Mutating a nanobody against a bacterial Ada-domain protein

A loop lysine, offering both a positive charge and a long aliphatic stem, marked the site on this target, a bacterial Ada DNA repair metal-binding domain-containing protein. All structures and outcomes here were computed from modelled interfaces, and none was measured.

Target sequence: MNDAMNTYTLLGADGRPYRSPVKGEWGGHRGSKVYGRLDCPAALRAVAHGGYVRHRVFFADEATAVAAGFRPCGACCKVRYQRWKTARENGRQWTP

Starting nanobody: EVQLVESGGGLVQPGRSLTLSCAASGFSISGDIAGWYRQAPGKQRELVAAIGGGYTDYADSVKGRFTISRDNAKNSIYLQMNSLRPEDTALYYCAILSQRTSPDSLRDSYIYWGQGTQVTVSS

Predicted complex (target, then binder):
Amino acid sequence: MNDAMNTYTLLGADGRPYRSPVKGEWGGHRGSKVYGRLDCPAALRAVAHGGYVRHRVFFADEATAVAAGFRPCGACCKVRYQRWKTARENGRQWTP
Amino acid sequence: EVQLVESGGGLVQPGRSLTLSCAASGFSISGDIAGWYRQAPGKQRELVAAIGGGYTDYADSVKGRFTISRDNAKNSIYLQMNSLRPEDTALYYCAILSQRTSPDSLRDSYIYWGQGTQVTVSS
């Protein structure tokens, strides 16, 4: 019963929720399909002013977020975002 | 068991200071977004301050007077309230946007709320 008492909810590569004994290391927005740091300033403002919580999701790692179809946040992940934008413009799959 | 316990409220004169504390147990708040909200009688609950890692946000009415902080080692968040005014009178709640959910649920993340601590600013 210990895992049931300490379980976190993360999003898998298939975009579906699952339980984990370990916190996710990346955050995301289910609606916009953007992932980023857990303390992203854009996410902070959205949660603080209401309405965001139902869309907040978490990932075990960046590879999972990418596999689930999420792209890097332009605010907290500027370098990743520019590389993602370049890959998309050249018709290439985003890899972190 | 998941719990948030607020403390530090009380009756104080205008111009004085209080420090509110919120201790979390049963889960780690590290990396979570946390905040303080308040609700005065007859009014809607409003944001006071929020913190996520190195970033903070404040309601305009408290900027320059209130400071939110977090101590991950003590699994706690704090609200330092200086230059208190009668209009700061309210029930103050801490809130944590947690990755932790009920064992019987695979739902989206949600906010844990404390029970609140009363702050009354009066002559």

With each chain numbered sequentially, that lysine was target K23, and it formed a salt bridge with D32 in the nanobody's CDR1. CDR2 and the framework met a helical stretch of the target, while CDR3 lay across its strands. Each variant was compared with the parent sequence, the best design up to that point.

L97V with Q99I left predicted binding unchanged. In CDR3, isoleucine lost the glutamine's hydrogen bonds to target T9 and G24 but still lay against Y8, K23 and F58. The pose shifted, with V97 meeting target L44 instead of V47 and V53, so new packing may have offset the losses.

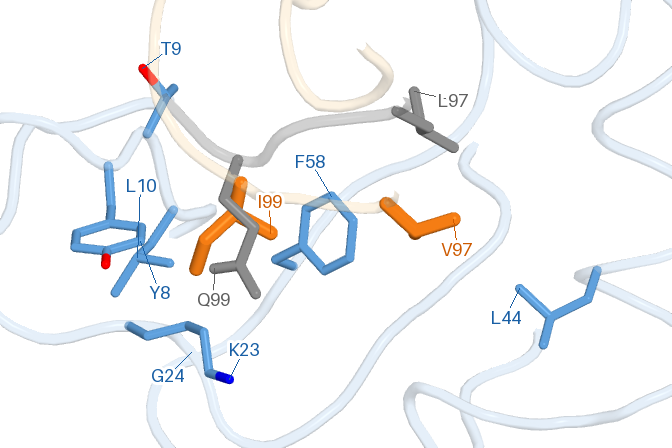
Q99I and L97V, with old side chains in gray, new ones in orange, and target residues including Y8, K23, L44 and F58 in blue. Dashes in these pictures mark polar contacts in a single prediction; the text follows the consensus of the predictions, so the two can differ.

L106F with R107E ranked about level with the parent sequence. The phenylalanine in CDR3 kept the leucine's contact with target R19 but not P17, and position 107 only grazed target T9 with either charge.

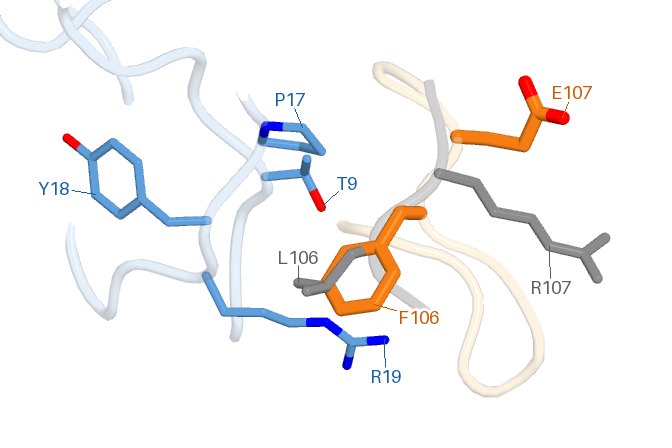
L106F and R107E beside target T9, P17, Y18 and R19.

G54F with D104A made no appreciable difference to predicted binding. F54 in CDR2 hydrogen-bonded to target D39 through its backbone, and the alanine in CDR3 gave up only a marginal contact with target R19.

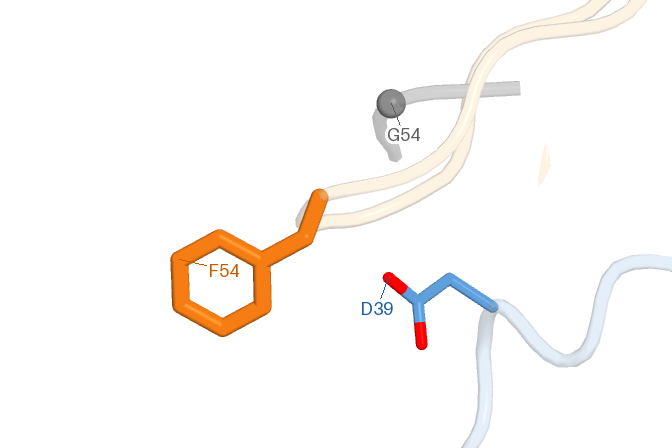
G54F beside target D39.

G52S with L106F was predicted to improve binding, and this variant became the parent sequence. Where glycine had hardly reached the target, S52 in CDR2 hydrogen-bonded to the backbone of target L38 and nestled against D39 and L44. F106 had no stable contact in this model. A small polar group filling a gap is the likelier explanation, although the serine was never tested alone.

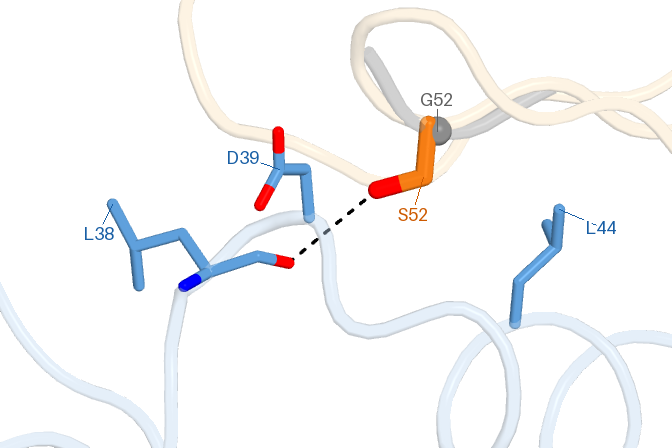
G52S among target L38, D39 and L44.

With Y55M and D108Q, predicted binding stayed about the same. Methionine in CDR2 rested on target P41 as tyrosine had. Glutamine in CDR3 stayed against target T9 and V57 and replaced the salt bridge to R30 with a hydrogen bond, suggesting that the charge was dispensable.

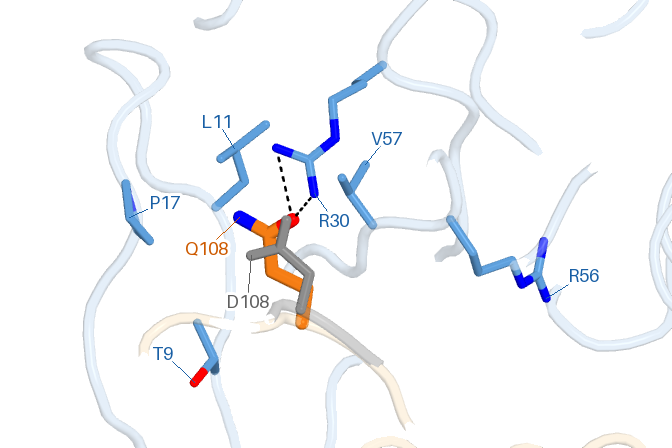
D108Q near target T9, R30 and V57.

I29Q with L97T gave a poorer predicted binder. Position 29 in CDR1 lost a faint contact with target K23, and T97 reached target V47 but no longer V53. The nanobody's S52 also lost its hydrogen bond. Since valine had been tolerated at 97 in another pairing, threonine's polarity may have suited this hydrophobic patch badly.

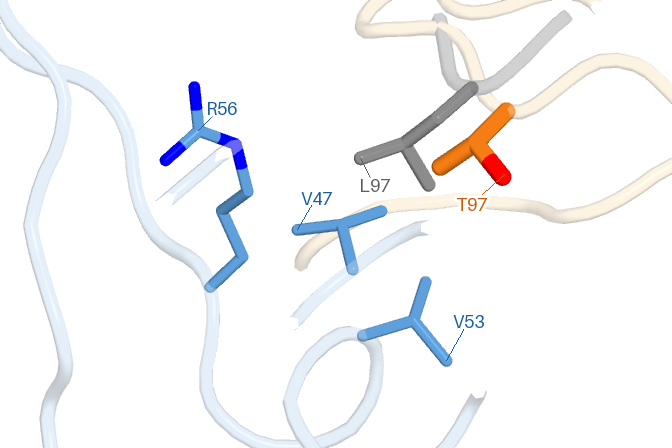
L97T beside target V47, V53 and R56.

Q99D with R100A ranked far lower. Q99 had sat among target Y8, K23, G24 and F58, and its CDR3 neighbour R100 against T7 and Y8. The variant could not be placed reliably, so its contacts were unknown, but burying a carboxylate beside aromatic rings would probably be costly.

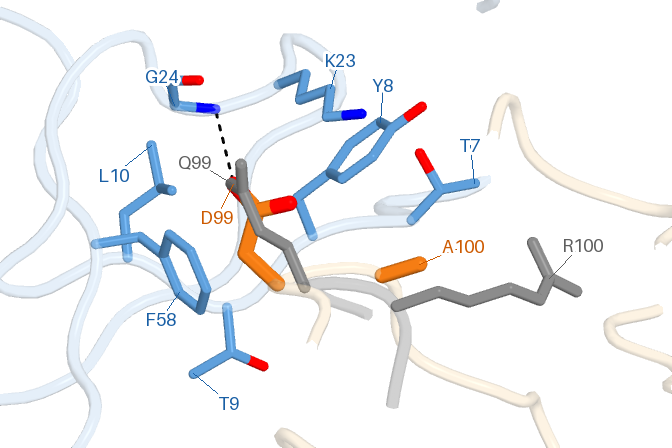
Q99D and R100A with target T7, Y8, K23 and F58.

Q99D with I111Q was predicted to impair binding severely, and no trustworthy pose emerged. Besides putting a charge at 99, it made a polar residue of the CDR3 isoleucine that had covered target V53.

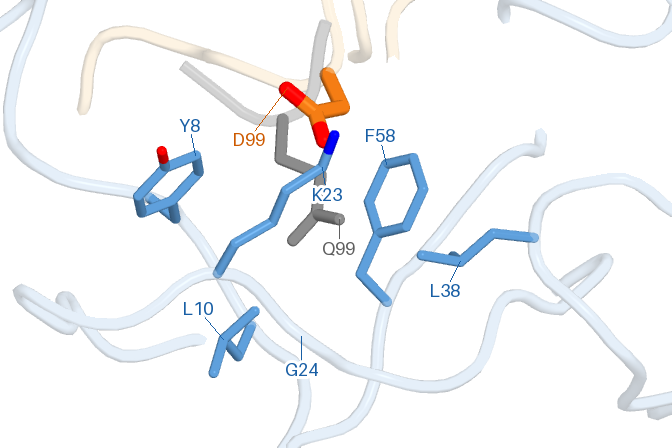
Q99D with target Y8, K23, G24 and F58.

Y55F with S109G reduced predicted binding. F55 kept target P41 and added D39, whereas glycine in CDR3 lost the serine's hydrogen bond to the backbone of target V53 and its contact with F58. Those losses, perhaps with a more flexible loop, could account for the drop.

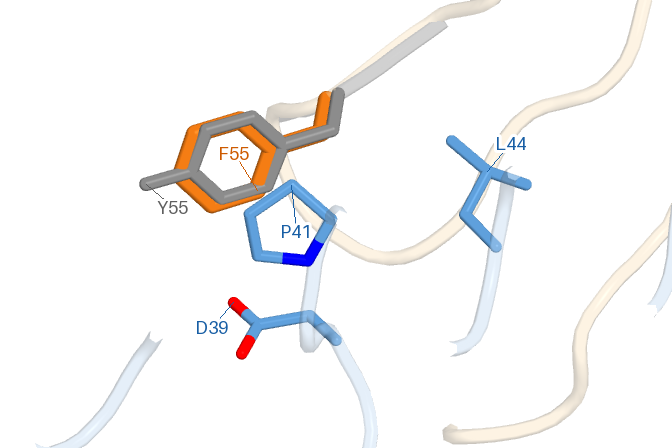
Y55F near target D39, P41 and L44.

S52R with Y55V ranked lower. Arginine touched target L38 and D39 without the serine's hydrogen bond, and valine met P41 and L44. The pose moved and the nanobody's D57 lost target H49, as might happen if arginine were too bulky for the space.

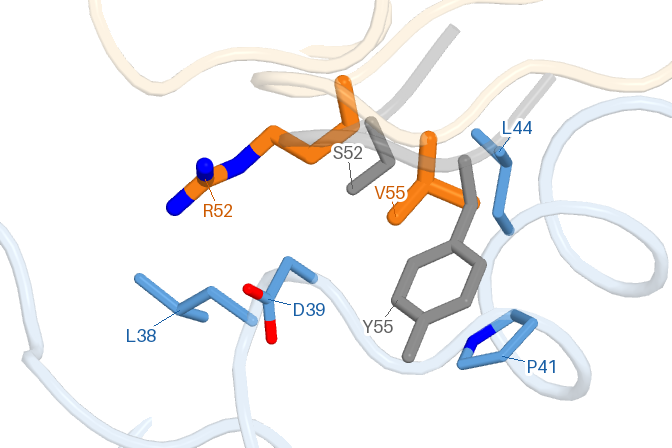
S52R and Y55V with target L38, D39, P41 and L44.

S30G with Q99D was a far poorer predicted binder, with no dependable pose to inspect. S30 in CDR1 had bonded to target K23 through its backbone, which glycine could in principle also do. Q99D was common to three large losses, making it the likely cause, though it always came with a partner.

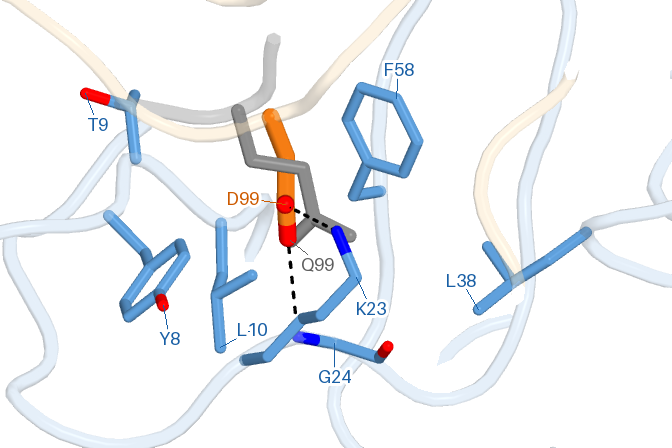
Q99D with target Y8, T9, K23 and F58.

D57V with S102W left the ranking essentially unchanged. Position 57 in CDR2 traded a hydrogen bond to target H49 for packing against L44, possibly an even exchange. In CDR3, serine had only brushed target R19, and tryptophan found no steady partner.

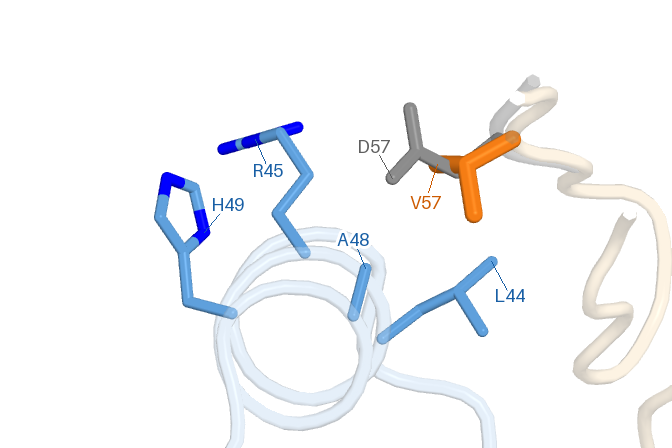
D57V beside target L44, R45, A48 and H49.

S28A with Y55I was predicted to impair binding. A28 in CDR1 retained the backbone hydrogen bond to target K23, and I55 kept P41 while adding L44. The nanobody's D57 lost its bond to target H49, but the preceding variant had tolerated that, so the contacts offered no clear explanation.

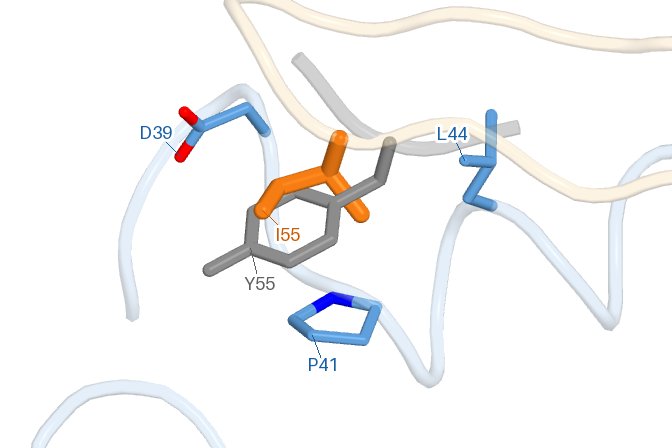
Y55I near target D39, P41 and L44.

D32W with I111V sharply reduced predicted binding. Tryptophan removed the charge that had paired with target K23, and valine shortened the side chain that had reached V53. Losing the salt bridge and adding bulk there was a plausible cause, but no reliable pose was available and the mutations were not tested separately.

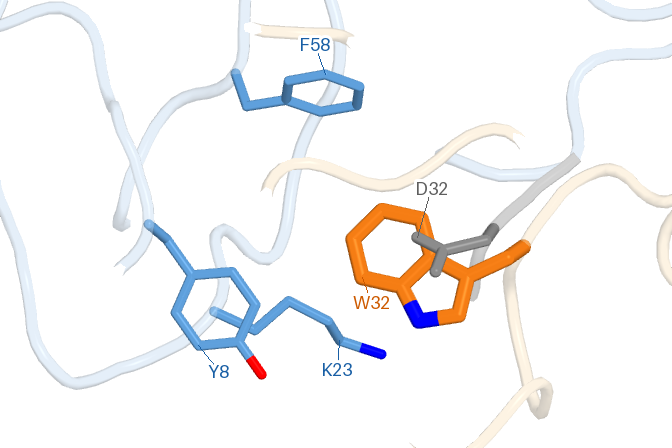
D32W with target Y8, K23 and F58.

D57L with D108P ranked alongside the parent sequence. Leucine exchanged the bond to target H49 for contacts with L44 and R45 on the target helix. Proline kept target V57 while losing T9 and R30, another sign that the R30 salt bridge was not essential.

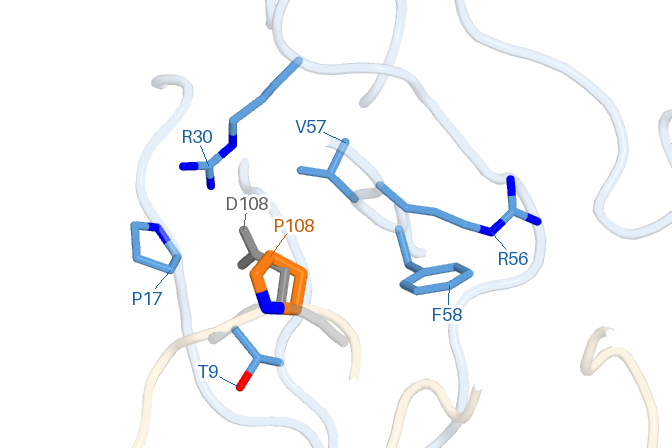
D108P near target T9, R30, V57 and F58.

T101N with P103D had little effect on predicted binding. Asparagine in CDR3 lost the hydrogen bonds to target T9 and R19 but preserved the backbone pairing with T7, which may have been enough. Position 103 remained at the fringe of target R19.

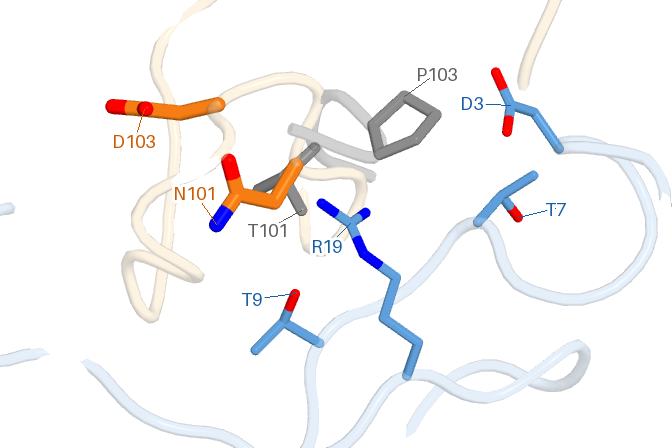
T101N and P103D with target T7, T9 and R19.

G53S with D108V ranked far higher and became the parent sequence. Valine gave up the salt bridge to target R30, kept T9 and V57, and added F58, suggesting that this strand surface preferred a hydrophobic partner. S53 in CDR2 made no steady contact where glycine had skimmed target D39, though it may have influenced loop shape. CDR1 also rearranged: G31 took over backbone bonding to target K23 from S28 and S30, and I33 moved from target V47 to L38 and D39.

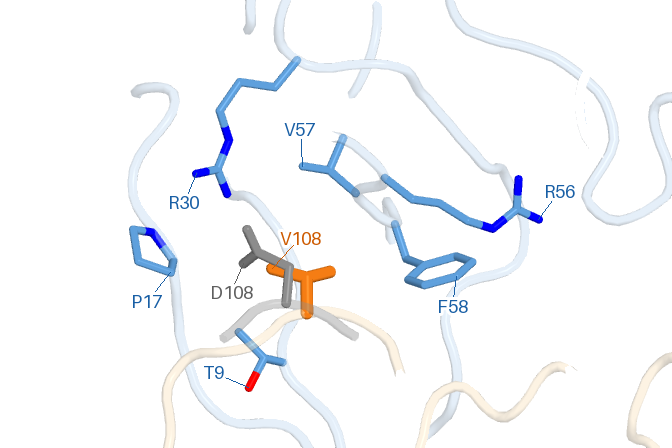
D108V near target T9, R30, V57 and F58.

That variant, carrying G52S, G53S, L106F and D108V, was the best overall. It ranked far above the starting nanobody, with moderate confidence in its modelled interface.

Final nanobody: EVQLVESGGGLVQPGRSLTLSCAASGFSISGDIAGWYRQAPGKQRELVAAISSGYTDYADSVKGRFTISRDNAKNSIYLQMNSLRPEDTALYYCAILSQRTSPDSFRVSYIYWGQGTQVTVSS

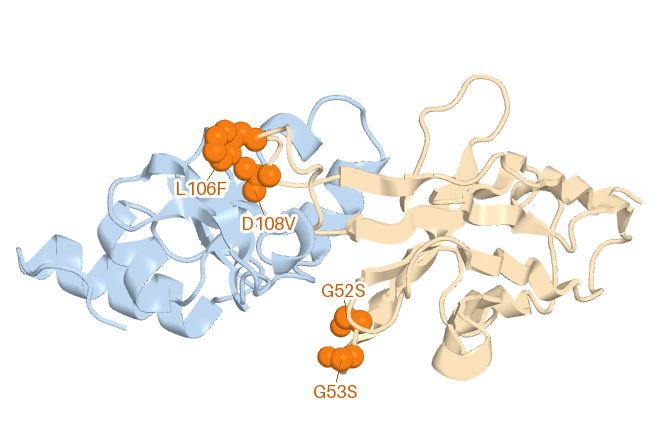
The whole final complex, with the target in pale blue, the nanobody in pale orange and the mutated side chains as orange spheres.

Because mutations came in pairs, the preferences of individual positions remained inferences. The predictions favored a nanobody with an acidic D32 facing target K23 and an uncharged residue at 99, glutamine or possibly isoleucine, against target Y8 and F58. They also favored a small hydrogen-bonding residue at 52 beside target L38 and D39, valine at 108 over target T9, V57 and F58 (together with serine at 53), and hydrophobic side chains at 97 and 111 for target V47 and V53. Nanobody positions 57, 101 to 104 and 107 tolerated the changes tried, as did 55 with methionine. The predictions argued most strongly against variants with aspartate at 99 or tryptophan at 32, and also against those with arginine at 52, threonine at 97, glycine at 109, or phenylalanine, valine or isoleucine at 55.